The target was a 10 kDa chaperonin, a member of the GroES family of proteins that assist protein folding. Its binding site spanned several strands and neighbouring loops, where hydrophobic side chains lay among many lysines. The binder was an antibody Fv, with its heavy chain (HC) and light chain (LC) each numbered sequentially; residues given without a chain label belong to the target. All structures and effects on binding described here were computed, not measured in a laboratory.

The target sequence was: MKFYKIIPLLDRVIIKPILKKKKSLIITSETNTKSFKGQVLAVGKGKNNYKMTLKIGDIVLYGKYSGTKIRINNKKYLIMHESDVYAILK

The starting design was: VH: QVQLVQSGAEVKKPGASVKVSCKASGYTFTDYNINWMRQAPGQGLEWMGWIFTHNGAATYADKFQGRVTFTLDTSISTAYMELSRLRSDDTAVYYCARDFDPFGGGGIYDIWGQGTLVTVSS VL: DVVMTQSPLSLPVTLGQPASISCRSSQSLLNIFGDSDLHWYLQKPGQSPQLLIYEVSNRASGVPDRFSGSGSGTDFTLKISRVEAEDVGVYYCMQSAYPPRTFGQGTKLEIK

In silico complex, binder last:
Amino acid sequence: MKFYKIIPLLDRVIIKPILKKKKSLIITSETNTKSFKGQVLAVGKGKNNYKMTLKIGDIVLYGKYSGTKIRINNKKYLIMHESDVYAILK
Amino acid sequence: QVQLVQSGAEVKKPGASVKVSCKASGYTFTDYNINWMRQAPGQGLEWMGWIFTHNGAATYADKFQGRVTFTLDTSISTAYMELSRLRSDDTAVYYCARDFDPFGGGGIYDIWGQGTLVTVSS
Amino acid sequence: DVVMTQSPLSLPVTLGQPASISCRSSQSLLNIFGDSDLHWYLQKPGQSPQLLIYEVSNRASGVPDRFSGSGSGTDFTLKISRVEAEDVGVYYCMQSAYPPRTFGQGTKLEIK
Repeated sequence: MKFYKIIPLLDRVIIKPILKKKKSLIITSETNTKSFKGQVLAVGKGKNNYKMTLKIGDIVLYGKYSGTKIRINNKKYLIMHESDVYAILK
Repeated sequence: QVQLVQSGAEVKKPGASVKVSCKASGYTFTDYNINWMRQAPGQGLEWMGWIFTHNGAATYADKFQGRVTFTLDTSISTAYMELSRLRSDDTAVYYCARDFDPFGGGGIYDIWGQGTLVTVSS
Repeated sequence: DVVMTQSPLSLPVTLGQPASISCRSSQSLLNIFGDSDLHWYLQKPGQSPQLLIYEVSNRASGVPDRFSGSGSGTDFTLKISRVEAEDVGVYYCMQSAYPPRTFGQGTKLEIK
């Protein structure tokens, strides 16, 4: 079985989506506009003098339409720029 | 041969701490994250948390937050779980497992350690 | 925490007959990709758990094709088309969509 390790380039991050519990939703479930929760799994080195803020393991909020779906080793992830991430949850 | 080998059984008194080791072989340790589970006698499985083997960042189930610490020694391909302030209801078999997804998001545990019985009694 | 409820908890089966195990979650496991983060493990007597099915319907390496999984959202099923003696053990479903990750209470399959 071939194993691919993906290293995001520049200011990109790889995110695994995390489902929100009904009572823990920041945006009500009755709207069609939602922020999504995810965990940062990989972080690029940055670009030019841009220093990455996100770290592997961070729990984040990002927009419904943020990022591109990618498939790695029969698993799906999102890849997006750091600027597409709204916030780190602490 | 891909395997996880855990340290041996331990007997502890309430209030003590225990540290269980989980040594990986047959694969690149930092390519896969390690999850920890436990199973009380005659009961089901309980997830305790996981650690990113790439950088040592850990996520703990809220139930164990403040009592459990996950650490690594990547030079010997080993993960550790330390549980403090032990109670009798911490008696269980403790398992480490490799997450098939190297980014740690999968919950797909394709390799498990053999388990470590920790008995807490006065 | 998301509660995973298995049915039945005890499953005696005649050798060679089919078996079916239900798993229901207290919240939908459907992710933004349209997949469900639901997995099945088998713990044979005296052994560590082993992966059977991941992401509802994908068989793990070395798992015979008599094992199949189905379902979506909140309701999931593991089927064994013809039970063999080596299938004895406790079957667990597990969700990885919500922290903490949670297991069902287990279904003990035994030959009657």

In the starting model, the heavy-chain loops lay against target Phe3, Gln39, Leu41 and Ile56, among others, while the light chain covered Pro17 to Lys22 and reached the strand bearing Lys75 to Leu78. Each variant was made from, and compared with, the best design so far, termed the template.

HC Gly105→Gln lowered predicted affinity and was not kept. The glycine backbone had hydrogen-bonded to target Lys16, whereas the variant could not be placed reliably on the target. This part of CDR-H3 may need the small size or backbone freedom of glycine.

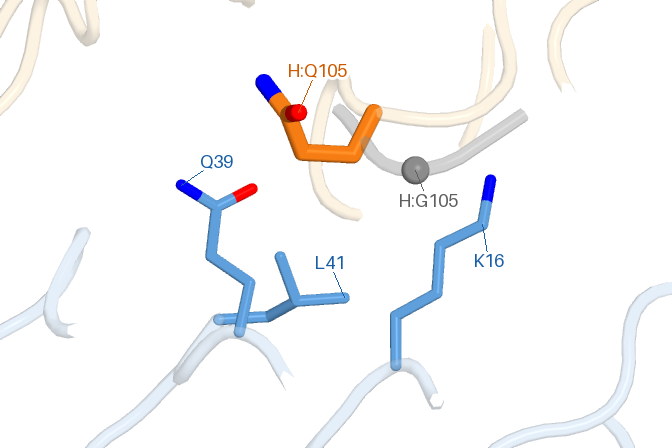
HC Gly105→Gln beside target Lys16, Gln39 and Leu41, with the old side chain in gray, the new one in orange and target residues in blue. The close-ups each come from a single predicted structure, whose polar contacts are dashed; only those that persist from model to model count as bonds in the text.

LC Asp35→Trp was predicted to be damaging and was discarded. This CDR-L1 aspartate had rested against target Lys76 and formed a salt bridge with it. No dependable binding geometry emerged for the variant, but a bulky, neutral indole cannot replace that charge pair, which probably contributed to the loss.

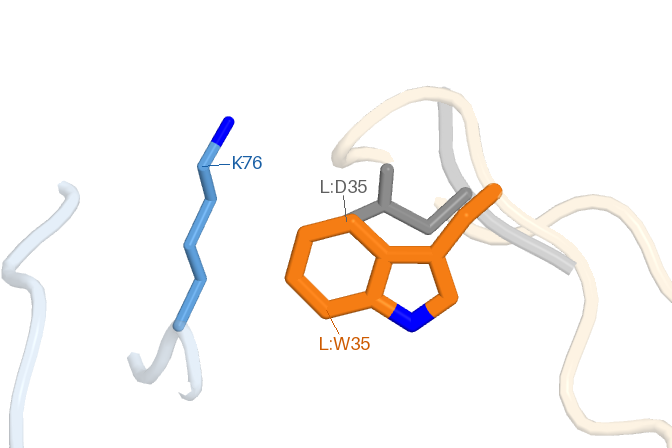
LC Asp35→Trp beside target Lys76.

With HC Gly107→Asp, computed binding went up, and the variant became the template. The glycine had made no stable contact, whereas the aspartate formed a salt bridge from CDR-H3 to target Lys16. Nearby, the HC Gly106 backbone gained a hydrogen bond to Lys75 and HC Phe100 met Phe3, although HC Asp101 no longer lay against Lys75. An acid plausibly suited this positive patch, especially as LC Arg101 now also sat close to Lys16.

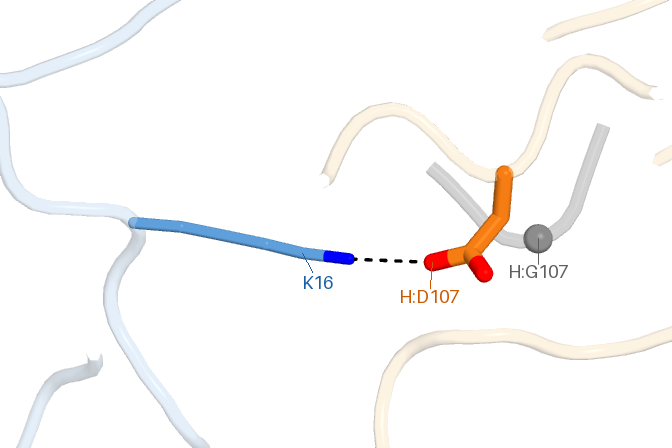
HC Gly107→Asp beside target Lys16.

The variant HC Gly106→Trp/LC Arg101→Asp was a far poorer predicted binder and was set aside. In the template, HC Gly106 bonded through its backbone to Lys75, while LC Arg101 held a like charge near Lys16. Reversing that charge looked chemically reasonable, but the double mutant had no well-defined bound position. Tryptophan may have distorted the glycine-rich loop, although the effects of the two mutations could not be separated.

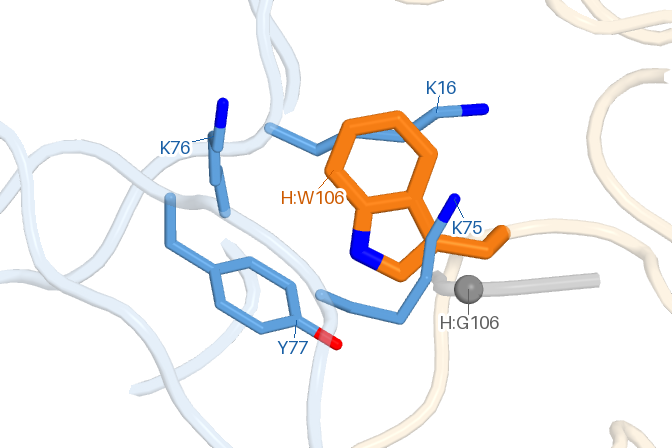
HC Gly106→Trp with target Lys16, Lys75, Lys76 and Tyr77.

HC Asp31→Tyr/LC Ile32→Trp/LC Tyr98→Gln was expected to hurt binding and was not carried forward. HC Asp31 had touched Phe3 and paired with Lys5, LC Ile32 had nestled against Pro17, Phe36 and Leu78, and LC Tyr98 had lain along Leu19 to Lys21. The new complex was too uncertain for its contacts to be read. The lost charge, the added bulk or the missing aromatic ring could each have been responsible.

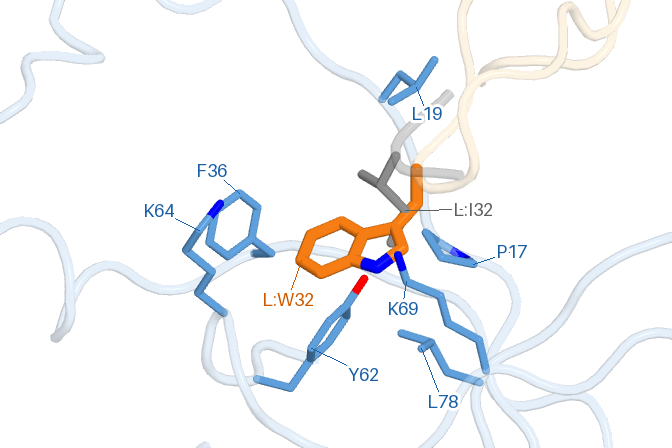
LC Ile32→Trp among target residues including Pro17, Phe36, Tyr62 and Leu78.

HC Phe100→Gln/HC Pro102→Gly was predicted to be tolerated, without displacing the template. The phenylalanine had covered Met1, Lys2 and Phe3 at the target's N terminus, and glutamine retained only Phe3. Glycine gave up the proline's contacts with Phe3 and Ile72. Some other contacts also lapsed, while HC Asp107 gained a salt bridge to Lys75. Either these two CDR-H3 rings contributed little, or the new charge pair offset their removal.

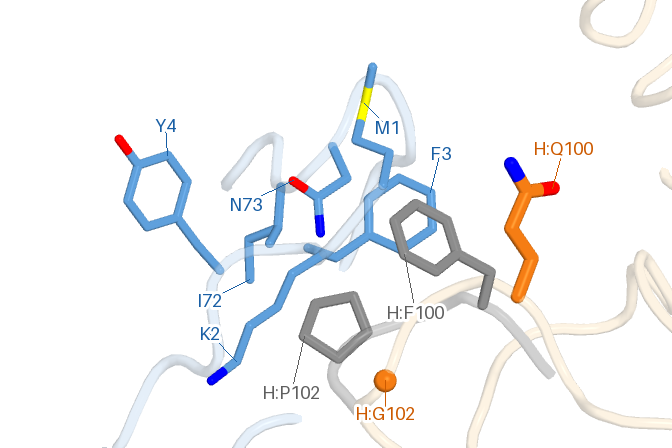
HC Phe100→Gln/HC Pro102→Gly with target Met1 to Tyr4, Ile72 and Asn73.

Predicted affinity was about the same after LC Ile32→Val, and isoleucine was retained. The shorter valine still reached Pro17 and Phe36 but not Leu78, and HC Phe103 lost contact with Ile72. A small branched hydrophobic residue thus seemed sufficient for this nonpolar patch.

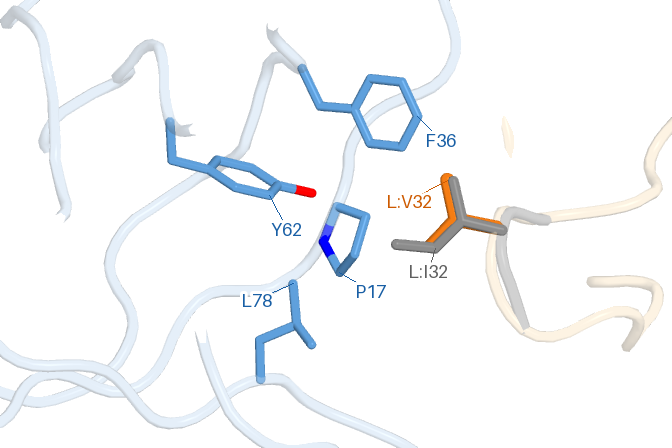
LC Ile32→Val with target Pro17, Phe36, Tyr62 and Leu78.

HC Tyr32→Ile left computed binding essentially unchanged, so the template stood. Both residues leaned on target Phe3, suggesting that this CDR-H1 contact did not require an aromatic ring. In CDR-H3, hydrogen bonds to Lys16, Lys75 and Tyr77 disappeared, while HC Asp107 settled against Lys16 and paired with Lys75, perhaps in compensation.

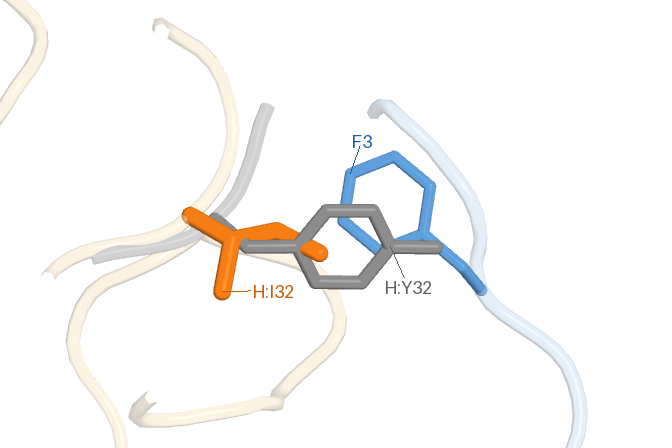
HC Tyr32→Ile beside target Phe3.

LC Tyr98→Phe was predicted to be neutral and was not adopted. Without its hydroxyl, the CDR-L3 ring stayed against Leu19 and Lys20 but no longer met Lys21, and LC Gln27 gained a packing contact with Lys22. The hydroxyl therefore appeared dispensable.

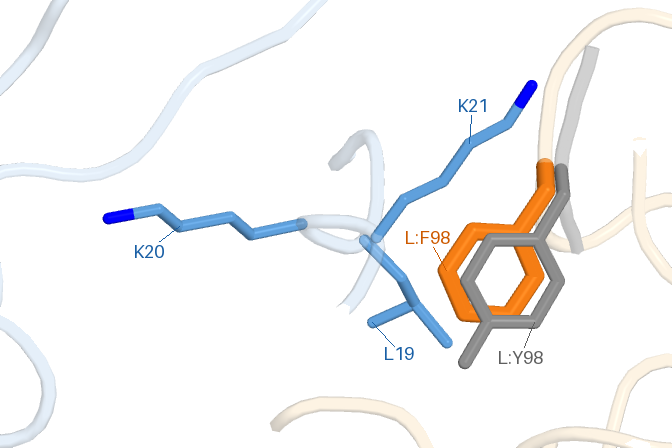
LC Tyr98→Phe with target Leu19, Lys20 and Lys21.

HC Asp101→Tyr/LC Ser96→Asn gave a better predicted binder, and both mutations entered the template. The aspartate had contacted and hydrogen-bonded to Tyr77, whereas the tyrosine lay against Asn73 and Lys75. HC Phe103 shifted from Ile14 and Leu41 to Lys5, and LC residue 96 only grazed Lys16 in either form. An aromatic ring can rest along the aliphatic stem of a lysine, which may have helped, but neither mutation was tested alone.

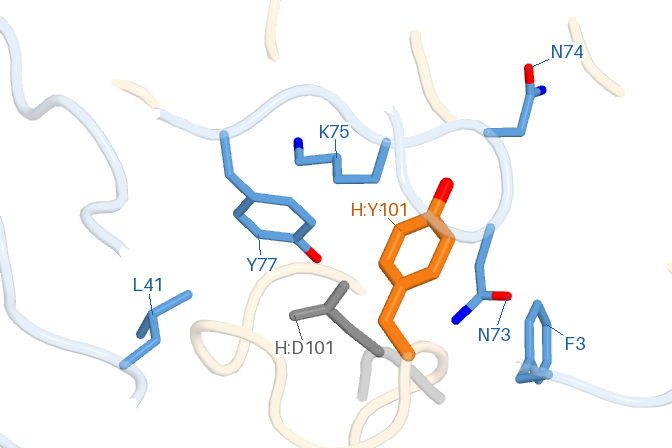
HC Asp101→Tyr among target residues including Phe3, Asn73, Lys75 and Tyr77.

HC His54→Glu/HC Asp107→Glu/LC Ala97→Gly made little difference to predicted affinity, and the template was kept. HC residue 54 remained against Ile56. LC Gly97 lost the alanine's packing with Leu19 but preserved the hydrogen bond between their backbones. HC Glu107 merely brushed Lys16 and Gln39, where the aspartate had bridged to Lys16 and Lys75. New contacts, from HC Asn55 to Ile56 and from the LC Asn96 backbone to Lys16, may have compensated, or a nearby negative charge may have mattered more than exact pairing.

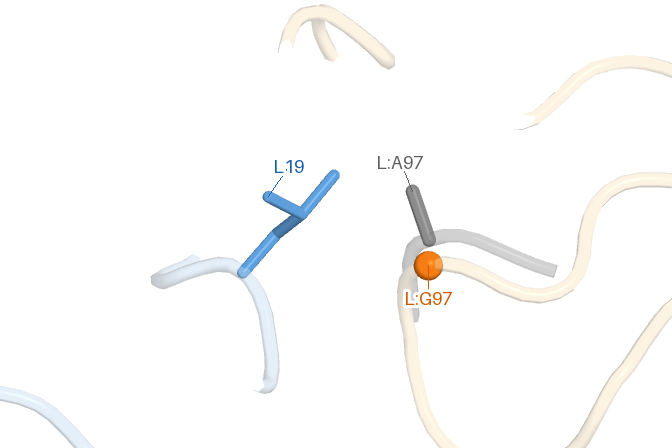
LC Ala97→Gly beside target Leu19.

For HC Phe52→Tyr/HC Gly105→Asp/LC Phe33→Asn, computed binding went down sharply, and all three mutations were dropped. HC Phe52 had covered Leu41, Ile56 and Gly57, and HC Gly105 had lightly touched Lys16 and Leu41. LC Phe33 had sat among Pro17, Lys69 and Lys76 to Leu78. The variant yielded no trustworthy complex. A small polar asparagine would probably fill the LC Phe33 site poorly, and replacing HC Gly105 had already been unfavourable, but the loss could not be assigned to one mutation.

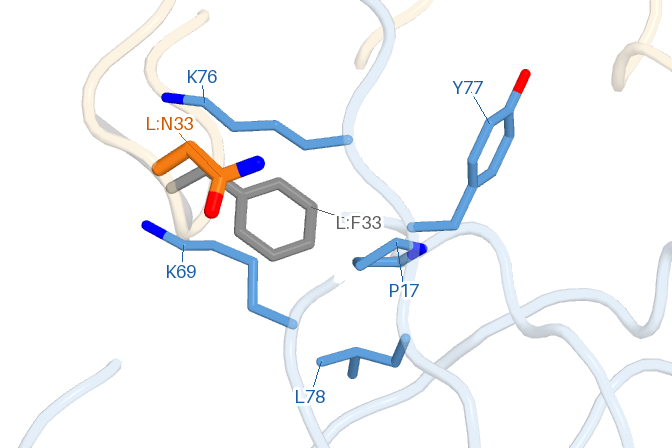
LC Phe33→Asn, laid onto the template's pose, with target Pro17, Lys69, Lys76, Tyr77 and Leu78.

LC Pro99→Leu was predicted to be advantageous and was carried forward. Like proline, leucine contacted Ile18 and hydrogen-bonded through its backbone to Lys21, so the local contacts did not explain the gain. Further away, HC Asp31 and HC Phe103 met Phe3 as HC Phe100 left it, HC Pro102 reached Asn73, and LC Asp37 lost a salt bridge to Lys75. The larger, more flexible side chain may have fitted the hydrophobic surface around Ile18 more closely.

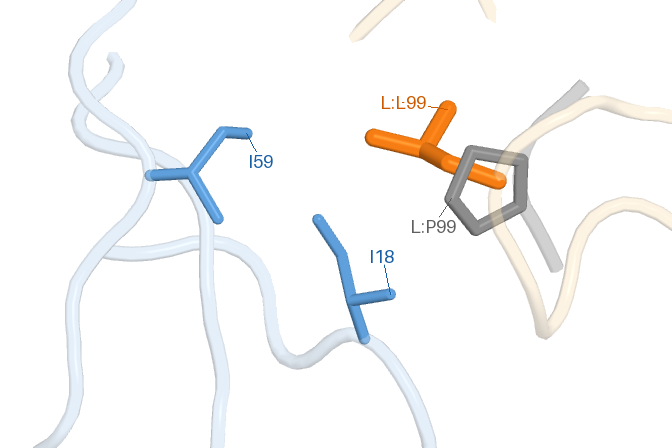
LC Pro99→Leu with target Ile18 and Ile59.

Predicted affinity was lower with HC Asp31→Arg, so the aspartate stayed. It had rested on Phe3, which the arginine scarcely reached. The hydrogen bond from HC Thr59 to Gln39 and CDR-H3 contacts with Phe3 and Asn73 were also lost, although HC Asn55 gained a bond to the Ile56 backbone. A positive charge was probably ill suited near Lys5, the aspartate's partner in earlier templates.

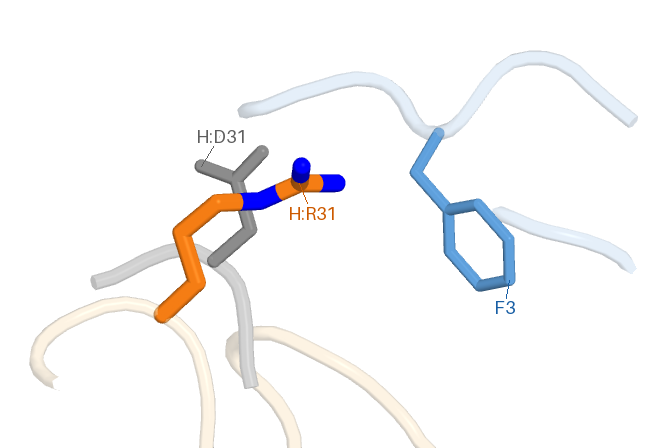
HC Asp31→Arg beside target Phe3.

LC Asn96→Ser/LC Ala97→Gly/LC Pro100→Glu was expected to help binding and became the template. The restored serine made a backbone hydrogen bond to Lys16, which the asparagine had only skimmed. Glycine kept the main-chain bond to Leu19 without the alanine's packing. The proline had been marginally in contact with Lys21, and glutamate found no consistent partner, though its charge may have complemented the lysine-rich loop. Heavy-chain contacts around Phe3 rearranged, and HC Asp31 regained its salt bridge to Lys5. The benefit could be credited only to the three mutations together.

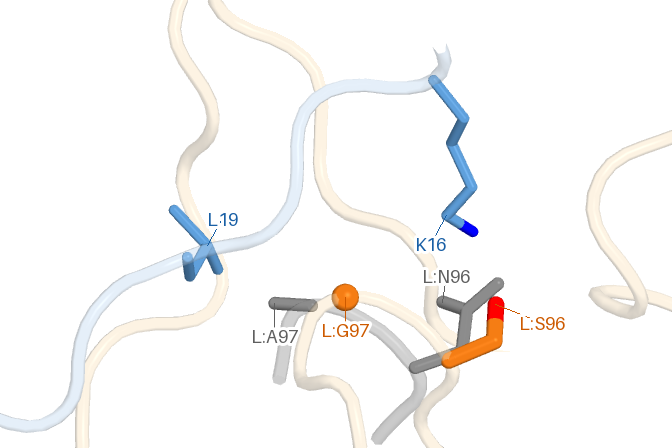
LC Asn96→Ser/LC Ala97→Gly with target Lys16 and Leu19.

This variant was the best of the series, a far better predicted binder than the starting design, and its interface was modelled with confidence. It differed from the start by HC Asp101→Tyr/HC Gly107→Asp/LC Ala97→Gly/LC Pro99→Leu/LC Pro100→Glu.

Its sequence was: VH: QVQLVQSGAEVKKPGASVKVSCKASGYTFTDYNINWMRQAPGQGLEWMGWIFTHNGAATYADKFQGRVTFTLDTSISTAYMELSRLRSDDTAVYYCARDFYPFGGGDIYDIWGQGTLVTVSS VL: DVVMTQSPLSLPVTLGQPASISCRSSQSLLNIFGDSDLHWYLQKPGQSPQLLIYEVSNRASGVPDRFSGSGSGTDFTLKISRVEAEDVGVYYCMQSGYLERTFGQGTKLEIK

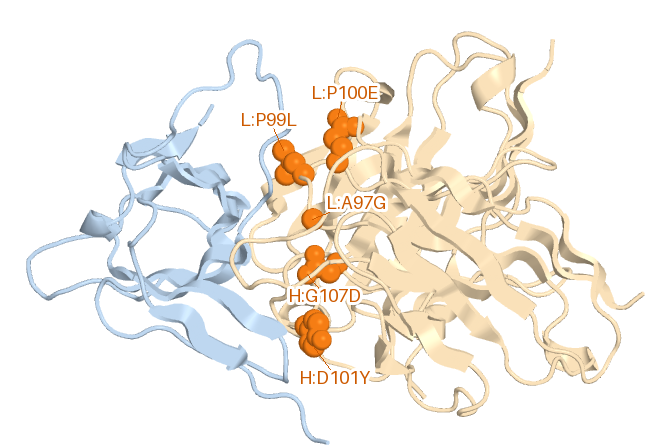
The whole final complex, with the target in pale blue, the binder in pale orange and the side chains that differ from the start as orange spheres.

Overall, the predictions favoured a binder that met the target's lysines with acidic side chains. In the best design, HC Asp107 paired with Lys16 and Lys75, HC Asp31 with Lys5, LC Asp35 with Lys76, LC Asp1 with Lys21, and LC Asp37 and LC Glu55 with Lys75. Between these charges, aromatic rings supplied broad contacts: LC Phe33 between Pro17 and Leu78, LC Tyr98 along Leu19 to Lys21, HC Phe52 over Leu41 and Ile56, and HC Tyr101 against Phe3, Asn73 and Lys75. Aliphatic residues suited LC position 32, where isoleucine or valine served, and LC position 99, where leucine ultimately touched Ile18 and Ile59. LC positions 96 and 97 contributed through their backbones, while HC positions 32, 100 and 102 accepted smaller side chains.

The predictions disfavoured arginine at HC position 31, tryptophan in place of LC Asp35 and replacement of HC Gly105. On the weaker evidence of combined mutations, they also argued against bulky residues at HC position 106 or LC position 32, and against exchanging the rings of LC Phe33 or LC Tyr98 for polar amides.